The starting design is a 114-residue nanobody modelled against a Bacteriophage T5 Orf172 DNA-binding domain-containing protein from Mycena.

Target sequence: MHSLLRAALRAPPSPSDKAGTFYMYEIRPRQPNRPVRRAQAKLGRAKDPLKRKVQWFRKCRGQRQRWWCYWRVPFAAKFERLIHLHFKLRGAWLGRQPCDFCPTKHQEKYDLEACGGRAGVRAAVELYLGLLRWRILRVDM

Starting nanobody sequence: QVQLQESGGGLVQAGGSLRLSCAASGSLSSNDVVGWYRQAPGKQREFVAISDSIISAAAGSVKGRFTISRDNAKNTVYLQMNSLEPEDTAVYYCNVAKGFNEYWGQGTQVTVSA

The two are predicted to dock like this:
């Protein structure tokens, strides 16, 4: 196991960490049936994933979201950091990216194929829930 | 397209061991995510073990009793199951995520008697 992953697994959550959700969605163009040059996923956390879905839809108006699922987790900041580390180590991270439709430079975008697709992301999430001995509480969307 | 065929299931006494095999009809590479899941009657399918290019691990419920491995030259994924308990009784499924595709085997029955 990579030493950074071992350290991240063993580190206690910060005192301000809270229960929440970890979510995944595919970034899609709003124009239907437009070919996608590179499938991209957004991996993030939220206290309320449905509210976050509306926030992103309103903020990034040239894009739509294909939400697959979210998981309820007891320490959302720790979990998000762990999953992002995993996919950065796989070489799937796309770096900071400017957005044509909002002032945010997005840091949570990943090459979906390099993640192993939806199944690969789900597998990694559920692997780390198992390693942490956290219950798998998935909500499919 | 990849087809997966599990083998090595059967009846075993508690405390015993089994090794499950999953033969893939196509090439496996280190970037493929391979795994084992199980489903007991009346329960949801659950994660058992996963391996990808970064990490290999089993679920906490099997506490180092189960080990996933693979031989990419033989296009085969393994699950070594030691110290089996009656609670491990389930149908075990092989899973491969390759690019945008997900493949499942048909499953192999493992039954652990007291």
């Amino acid at each position: 196991m990579h030493s950074l992953l071992r350290a991240a697994l063993r580190a206690p959550p910060s005192p301000s960490d809270k229960a929440g959700t970890f979510y995944m969605y595919e970034i899609r163009p709003r124009q239907p049936n437009r070919p996608v040059r590179r499938a991209q996923a957004k991996l993030g956390r939220a206290k309320d994933p449905l509210k976050r879905k509306v926030q992103w839809f309103r903020k990034c108006r040239g894009q739509r979201q294909r939400w697959w699922c979210y998981w309820r987790v007891p320490f959302a900041a720790k979990f998000e950091r762990l999953i992002h580390l995993h996919f950065k180590l796989r070489g799937a991270w796309l770096g900071r990216q400017p957005c044509d439709f909002c002032p945010t430079k997005h840091q949570e975008k990943y090459d979906l194929e390099a993640c192993g697709g939806r199944a690969g992301v789900r597998a990694a999430v559920e692997l780390y829930l198992g390693l942490l001995r956290w219950r798998i509480l998935r909500v499919d969307m | 397209q990849v087809q997966l065929q599990e083998s090595g299931g059967g009846l075993v006494q508690a405390g015993g061991s089994l090794r499950l095999s999953c033969a893939a009809s196509g090439s496996l590479s280190s970037n493929d995510v391979v795994g084992w899941y199980r489903q007991a009657p009346g329960k949801q399918r659950e994660f058992v073990a996963i391996s990808d290019s970064i990490i290999s691990a089993a679920a906490g419920s099997v506490k180092g009793r189960f080990t996933i491995s693979r031989d990419n030259a033989k296009n085969t994924v393994y699950l070594q199951m030691n110290s089996l308990e009656p609670e491990d009784t389930a149908v075990y499924y092989c899973n491969v995520a390759k690019g945008f595709n997900e493949y499942w085997g048909q499953g192999t029955q493992v039954t652990v008697s007291a």

The nanobody sits on a mostly helical surface. In its CDR2 loop, Ile50, Ile54 and Ile55 lie against target residues including Leu89, Ala123 and Leu127, while Asp52 pairs with target Arg90. CDR1 reaches the same arginine through the backbone of Asn31. In CDR3, Phe100 rests on target Leu112 and Glu113, and Glu102 pairs with target Arg122. Numbering is sequential along each chain and follows no antibody scheme. All structures and outcomes here are computed predictions, unverified by measurement.

If Ile50Leu, Ile55Leu and Gly99Asn are made together, binding is predicted to be far poorer than for the starting design, the initial baseline. Originally, Ile50 touches target Ala123 and Leu127, Ile55 touches target Met1, Leu127 and Tyr128, and Gly99 shares a backbone hydrogen bond with target Gly117. The mutant cannot be placed reliably. Leucine preserves hydrophobicity, so altered branching or the loss of glycine's flexibility may be responsible.

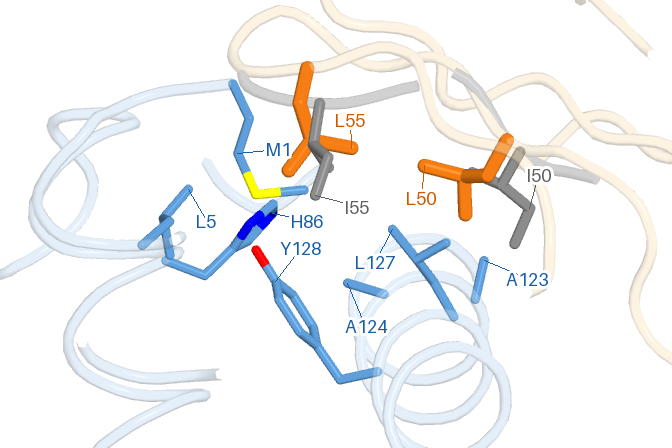
Ile55Leu and Ile50Leu near target Met1, Ala123, Leu127 and Tyr128, with old side chains gray, new ones orange and target residues blue. These views use one predicted model apiece and draw its polar contacts as dashes; the description keeps to bonds found in a majority of the models.

Mutant Ser53Asp behaves in the model as a severely compromised binder. Ser53 only grazes target Arg90, and with aspartate no dependable binding mode emerges. Although an acid near arginine looks attractive, it may repel the binder's neighboring Asp52 or distort the loop.

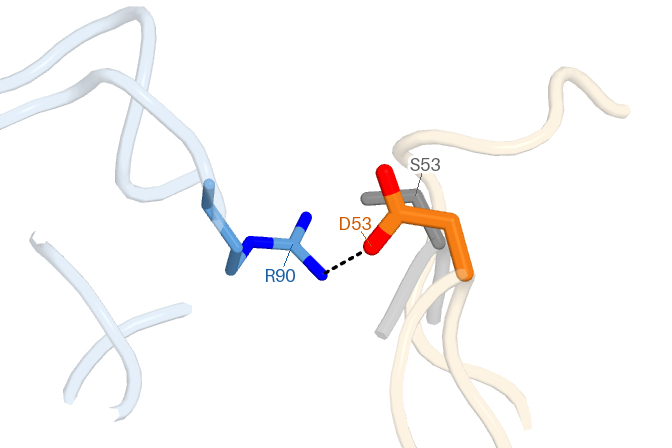
Ser53Asp beside target Arg90.

Predicted binding by the mutant combining Val33Ile, Ile50Val and Glu102Asp falls far behind the baseline. Val33 lightly touches target Arg90, Gly120 and Ala123, Ile50 covers target Ala123 and Leu127, and Glu102 forms a salt bridge with target Arg122. The mutant's placement is uncertain. Each mutation adds or removes just one carbon, suggesting that side-chain reach matters for at least one of these positions.

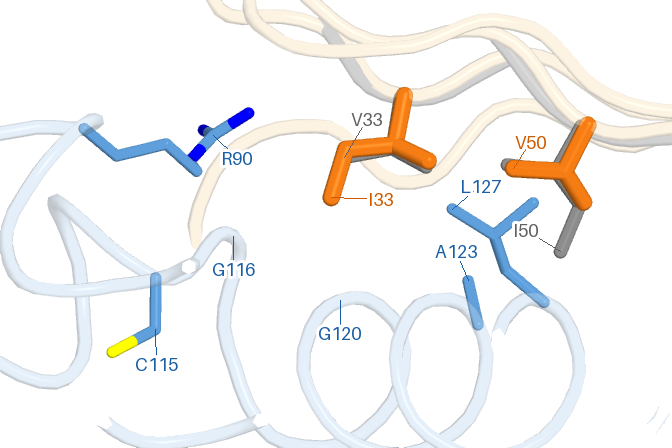
Val33Ile and Ile50Val near target Arg90, Gly120, Ala123 and Leu127.

If Asn31Leu, Ile54Val and Phe100Val are made, binding is expected to be better, and this mutant becomes the baseline. Leu31 keeps the backbone hydrogen bond to target Arg90, and Val54 keeps the contacts with target His86, Leu89 and Arg90. Val100 still meets target Leu112 and Glu113 but no longer reaches Ala39, while binder Ala97 eases away from target Ala119. The smaller valines may fit more comfortably, although this comparison cannot assign the gain to any one mutation.

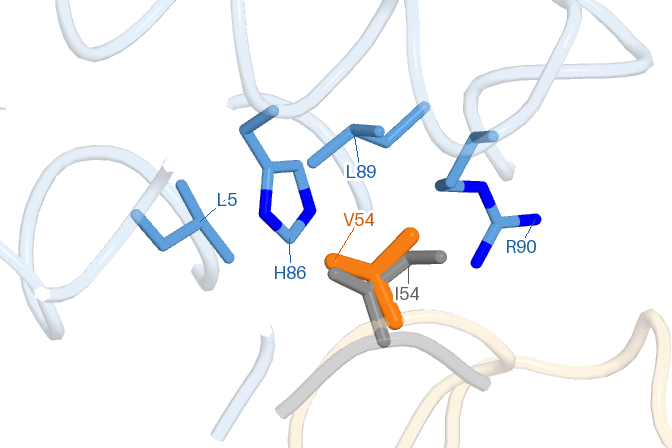
Ile54Val among target Leu5, His86, Leu89 and Arg90.

The mutant carrying Ile55Val, Ala97His and Gly99Lys is modelled as a much weaker binder. In the baseline, Ile55 lies against target Leu127 and Tyr128, Ala97 skims target Gly116, Ala119 and Gly120, and Gly99 bonds to target Gly117. No convincing complex is found for the mutant. Histidine and lysine may be too bulky so close to the target backbone, and shortening residue 55 could also cost packing.

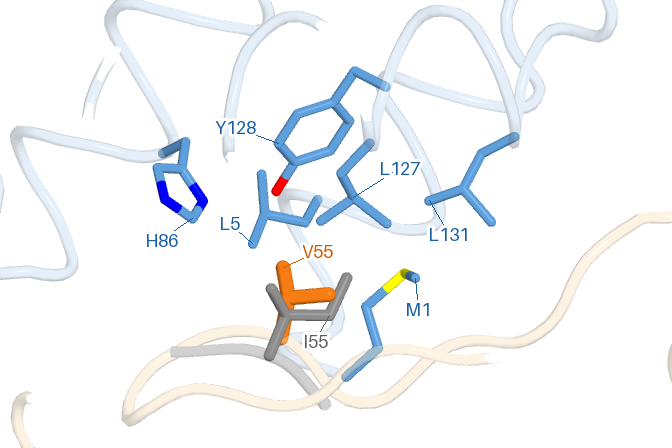
Ile55Val near target Met1, Leu127 and Tyr128.

Computed binding by the Asp52Glu mutant trails the baseline by a wide margin. Asp52 hydrogen-bonds to target His86 and lies against Arg90 in a salt bridge, whereas the glutamate mutant has no well-defined position on the target. The charge is unchanged, so the extra methylene probably carries the carboxylate out of alignment with its partners.

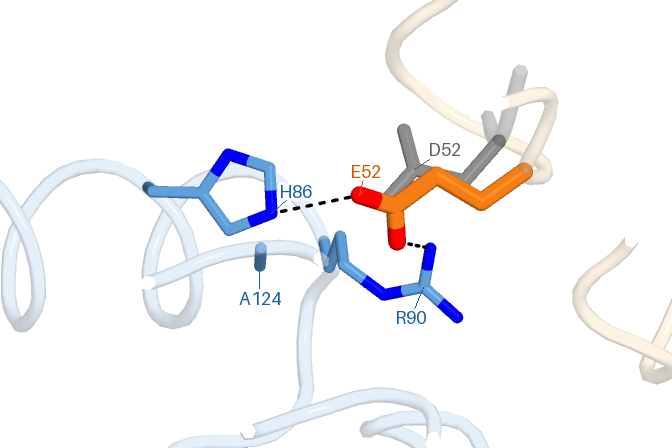
Asp52Glu with target His86, Arg90 and Ala124.

If Ala97Gly is made, binding is predicted to be better, and the mutation joins the baseline. Alanine brushes target Gly116, Ala119 and Gly120, while glycine brushes only Gly116 and Ala119. Binder Ile55 also loses its contact with target Tyr128. These contacts do not explain the gain, but removing the methyl group may let CDR3 settle more easily against the target.

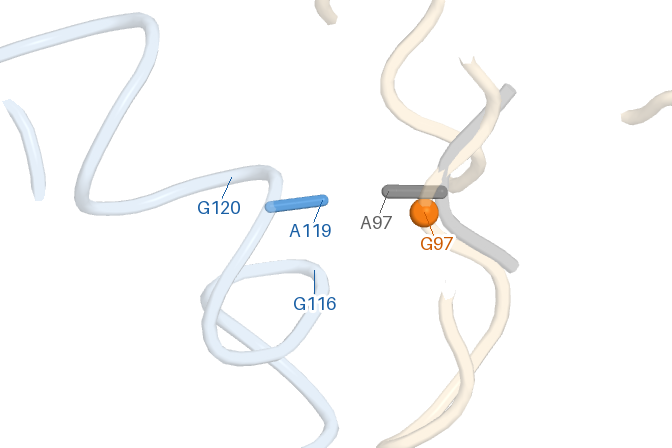
Ala97Gly opposite target Gly116, Ala119 and Gly120.

Mutant Gly99Tyr behaves in the model as a greatly impaired binder. The backbone hydrogen bond to target Gly117 survives, and the new ring meets target Glu113, but binder Val100 loses its own contact with that glutamate. The tyrosine may displace its neighbor or strain a loop shape that suits glycine, so a new contact need not be a net gain.

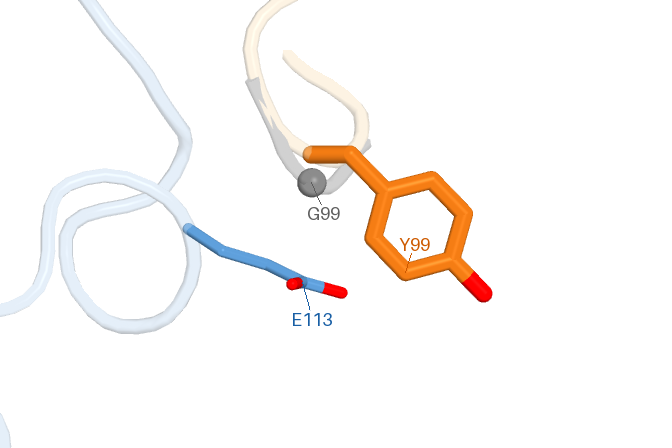
Gly99Tyr beside target Glu113.

Predicted binding with Leu31Ile, Ile50His and Val54Pro lags far behind the baseline. The original residues supply the backbone bond to target Arg90, the cover over target Ala123 and Leu127, and the packing around target Leu89, respectively. The mutant has no trustworthy placement. Histidine brings polarity to a nonpolar patch, proline restricts the CDR2 backbone, and isoleucine branches close to the CDR1 backbone. Any of these could contribute.

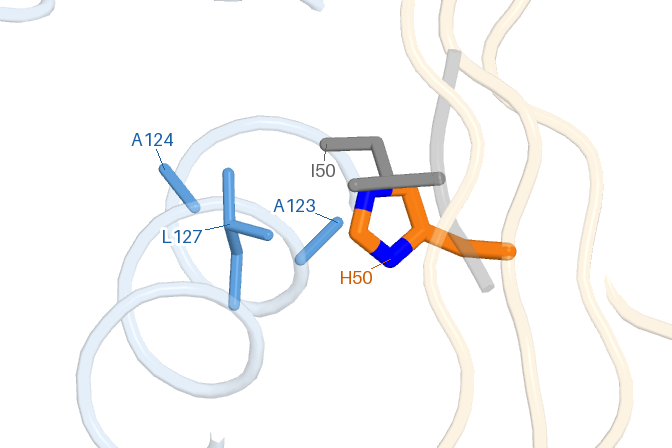
Ile50His near target Ala123, Ala124 and Leu127.

If Leu31Val, Asp52Asn and Ile55Ala are made, binding is expected to be much poorer. In the baseline, Leu31 and Asp52 both hold target Arg90, and Ile55 touches target Met1 and Leu127. The mutant's contacts cannot be assigned with confidence. Asparagine lacks the charge for a salt bridge and alanine offers little hydrophobic surface, but their effects are not separable here from that of Val31.

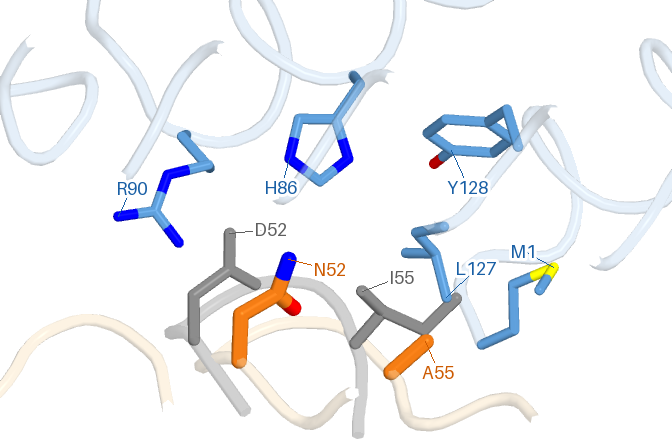
Asp52Asn and Ile55Ala with target Met1, His86, Arg90 and Leu127.

The mutant combining Ser53His, Ile55Thr and Ala57Lys is computed to be a badly compromised binder. Before mutation, Ser53 sits at the edge of target Arg90, while Ile55 and Ala57 both lean on target Leu127. Afterward, the model finds no reliable arrangement. Plausible causes include histidine crowding the arginine and polar or charged groups intruding on the hydrophobic patch.

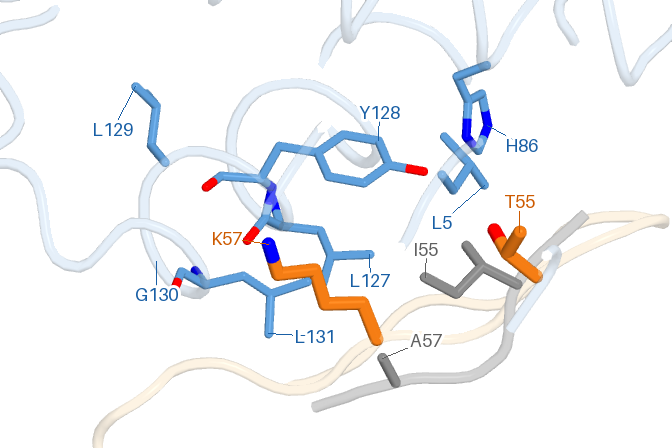
Ile55Thr and Ala57Lys, overlaid on the baseline pose, near target Leu127, Tyr128 and Leu131.

Modelled binding by the Asp52His mutant falls far short of the baseline. Aspartate's links to target His86 and Arg90 give way to an uncertain placement of the whole nanobody. Histidine is larger and has no negative charge to offer the arginine. Together with the glutamate result, this suggests that the site favors a short, acidic side chain.

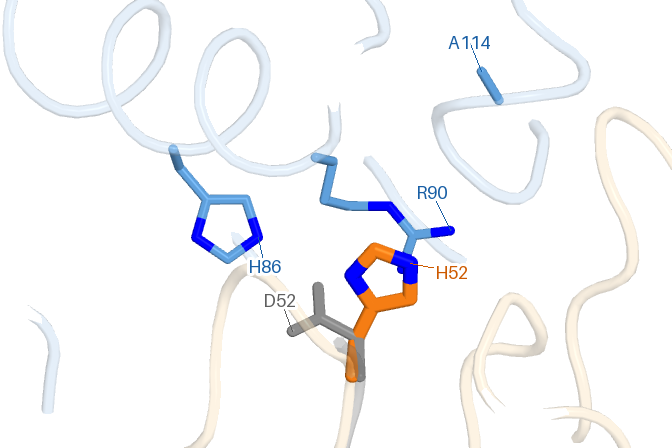
Asp52His, overlaid on the baseline pose, with target His86, Arg90 and Ala114.

If Val100Phe is made, restoring the starting residue, binding is predicted to be far poorer. Phenylalanine keeps the contacts with target Leu112 and Glu113 and regains Ala39, but the binder's framework residue Phe47 loses contact with target Ala123. The ring may shift how the whole nanobody sits. This reversal isolates position 100 and supports valine there, at least in the present baseline.

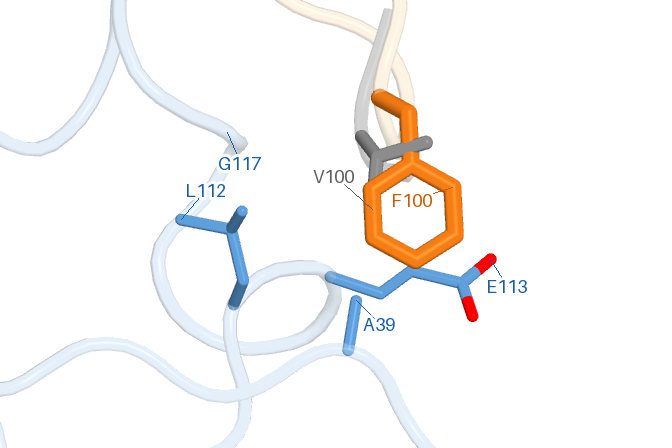
Val100Phe among target Ala39, Leu112, Glu113 and Gly117.

Mutant Leu31Val behaves in the model as a far weaker binder. Leu31 hydrogen-bonds through its backbone to target Arg90, whereas Val31 makes no consistent contact with the target. Asparagine and leucine both support this bond, and neither branches at the beta carbon. Valine does, and so may turn the backbone away from the arginine.

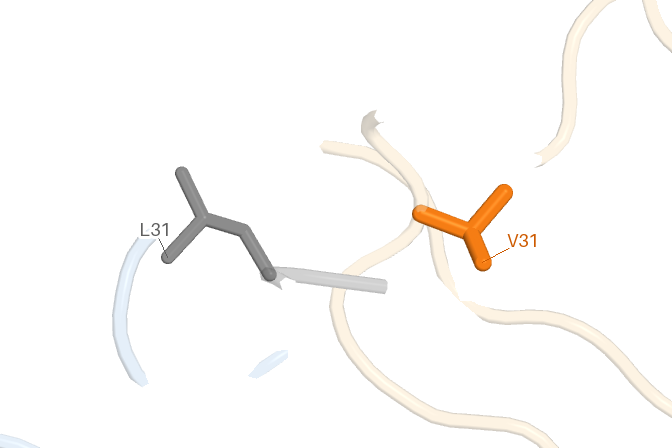
Leu31Val, with the baseline binder overlaid on the mutant pose and no target residue near enough to draw.

Predicted binding by the Ile55Gln mutant drops far below that of the baseline. Ile55 nestles against target Met1 and Leu127, but with glutamine the nanobody has no clear binding mode. A polar amide is probably a poor match for these nonpolar side chains, which offer little to replace its hydrogen bonds with water.

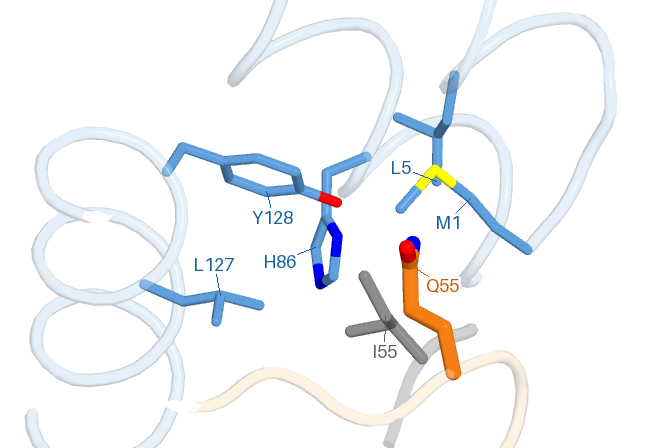
Ile55Gln, overlaid on the baseline pose, near target Met1, Leu127 and Tyr128.

If Ala57Ser is made in CDR2, binding is expected to be better, and the mutation is carried forward. Serine touches target Leu127 as alanine does, and the binder's framework residue Lys63 gains a contact with target Leu131. No hydrogen bond from the new hydroxyl to the target appears, so the benefit may come indirectly from a small adjustment of the loop and nearby framework.

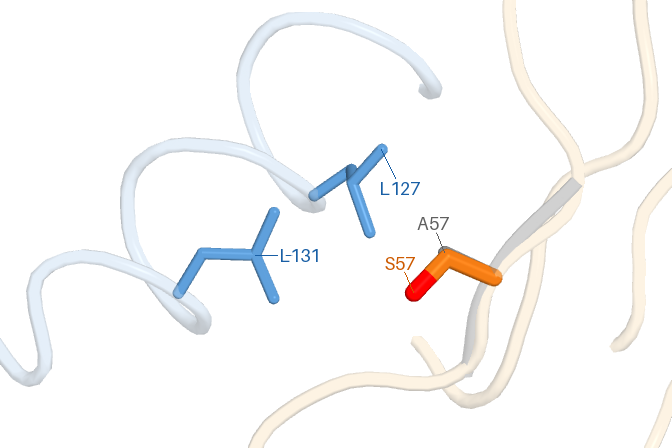
Ala57Ser near target Leu127 and Leu131.

Mutant Val100Tyr behaves in the model as a much poorer binder. Valine meets both target Leu112 and Glu113, while tyrosine retains only Leu112. Since phenylalanine keeps both contacts and also fares badly, aromatic bulk is a likelier common cause than the lost contact.

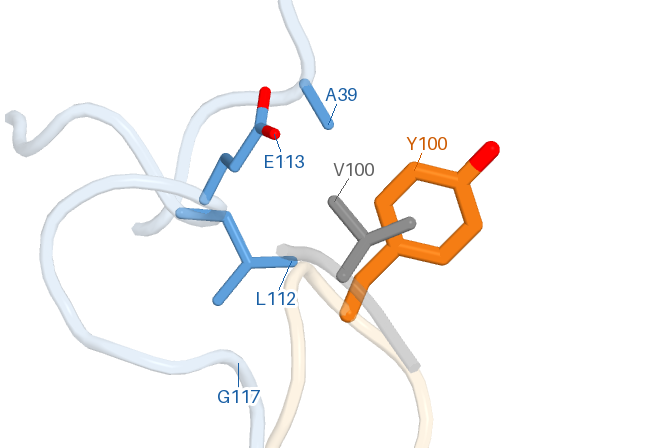
Val100Tyr among target Ala39, Leu112, Glu113 and Gly117.

Computed binding by the Glu102His mutant trails far behind the baseline. Glu102 rests on target Ala119 and forms a salt bridge with Arg122, whereas the mutant cannot be positioned with any certainty. Losing the negative charge probably removes an anchor for CDR3.

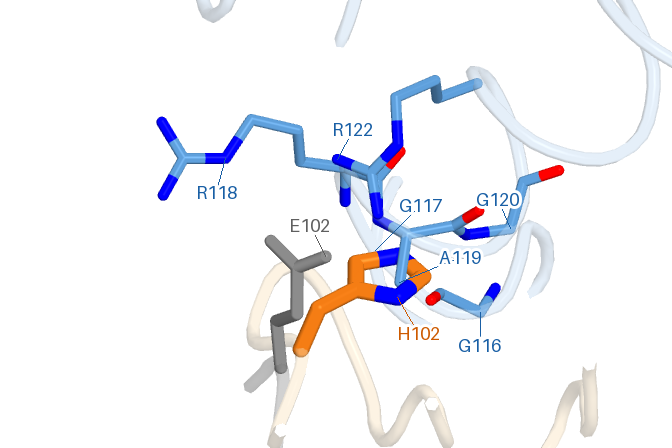
Glu102His, overlaid on the baseline pose, near target Ala119 and Arg122.

The best design overall carries Asn31Leu, Ile54Val, Ala57Ser, Ala97Gly and Phe100Val. It is predicted to bind far better than the starting nanobody, and its interface is modelled with confidence.

Final nanobody sequence: QVQLQESGGGLVQAGGSLRLSCAASGSLSSLDVVGWYRQAPGKQREFVAISDSVISSAAGSVKGRFTISRDNAKNTVYLQMNSLEPEDTAVYYCNVGKGVNEYWGQGTQVTVSA

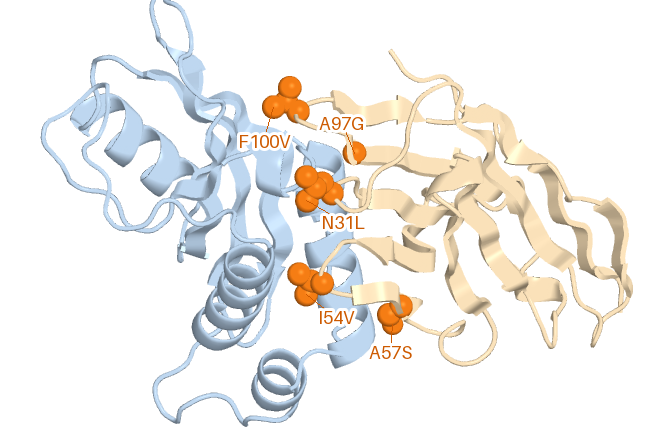
The whole final complex, with the target pale blue, the binder pale orange and side chains that differ from the start as orange spheres.

For this target, the predictions favor a hydrophobic center flanked by acidic anchors. Binder position 52 calls for aspartate to meet target His86 and Arg90, and position 102 for glutamate to reach target Arg122, which framework Tyr37 also hydrogen-bonds. Between them, nonpolar Phe47, Ile50 and Ile55 cover target Leu127, with a small serine at position 57 alongside, while Val54 fits against target Leu5 and Leu89. Leucine at position 31 preserves the backbone bond to target Arg90. In CDR3, the predictions favor small residues: glycines at 97 and 99 and valine at 100. They argue against changing either acidic anchor, adding an acid at 53, making 55 polar, introducing beta branching at 31, or placing aromatic rings at 99 or 100.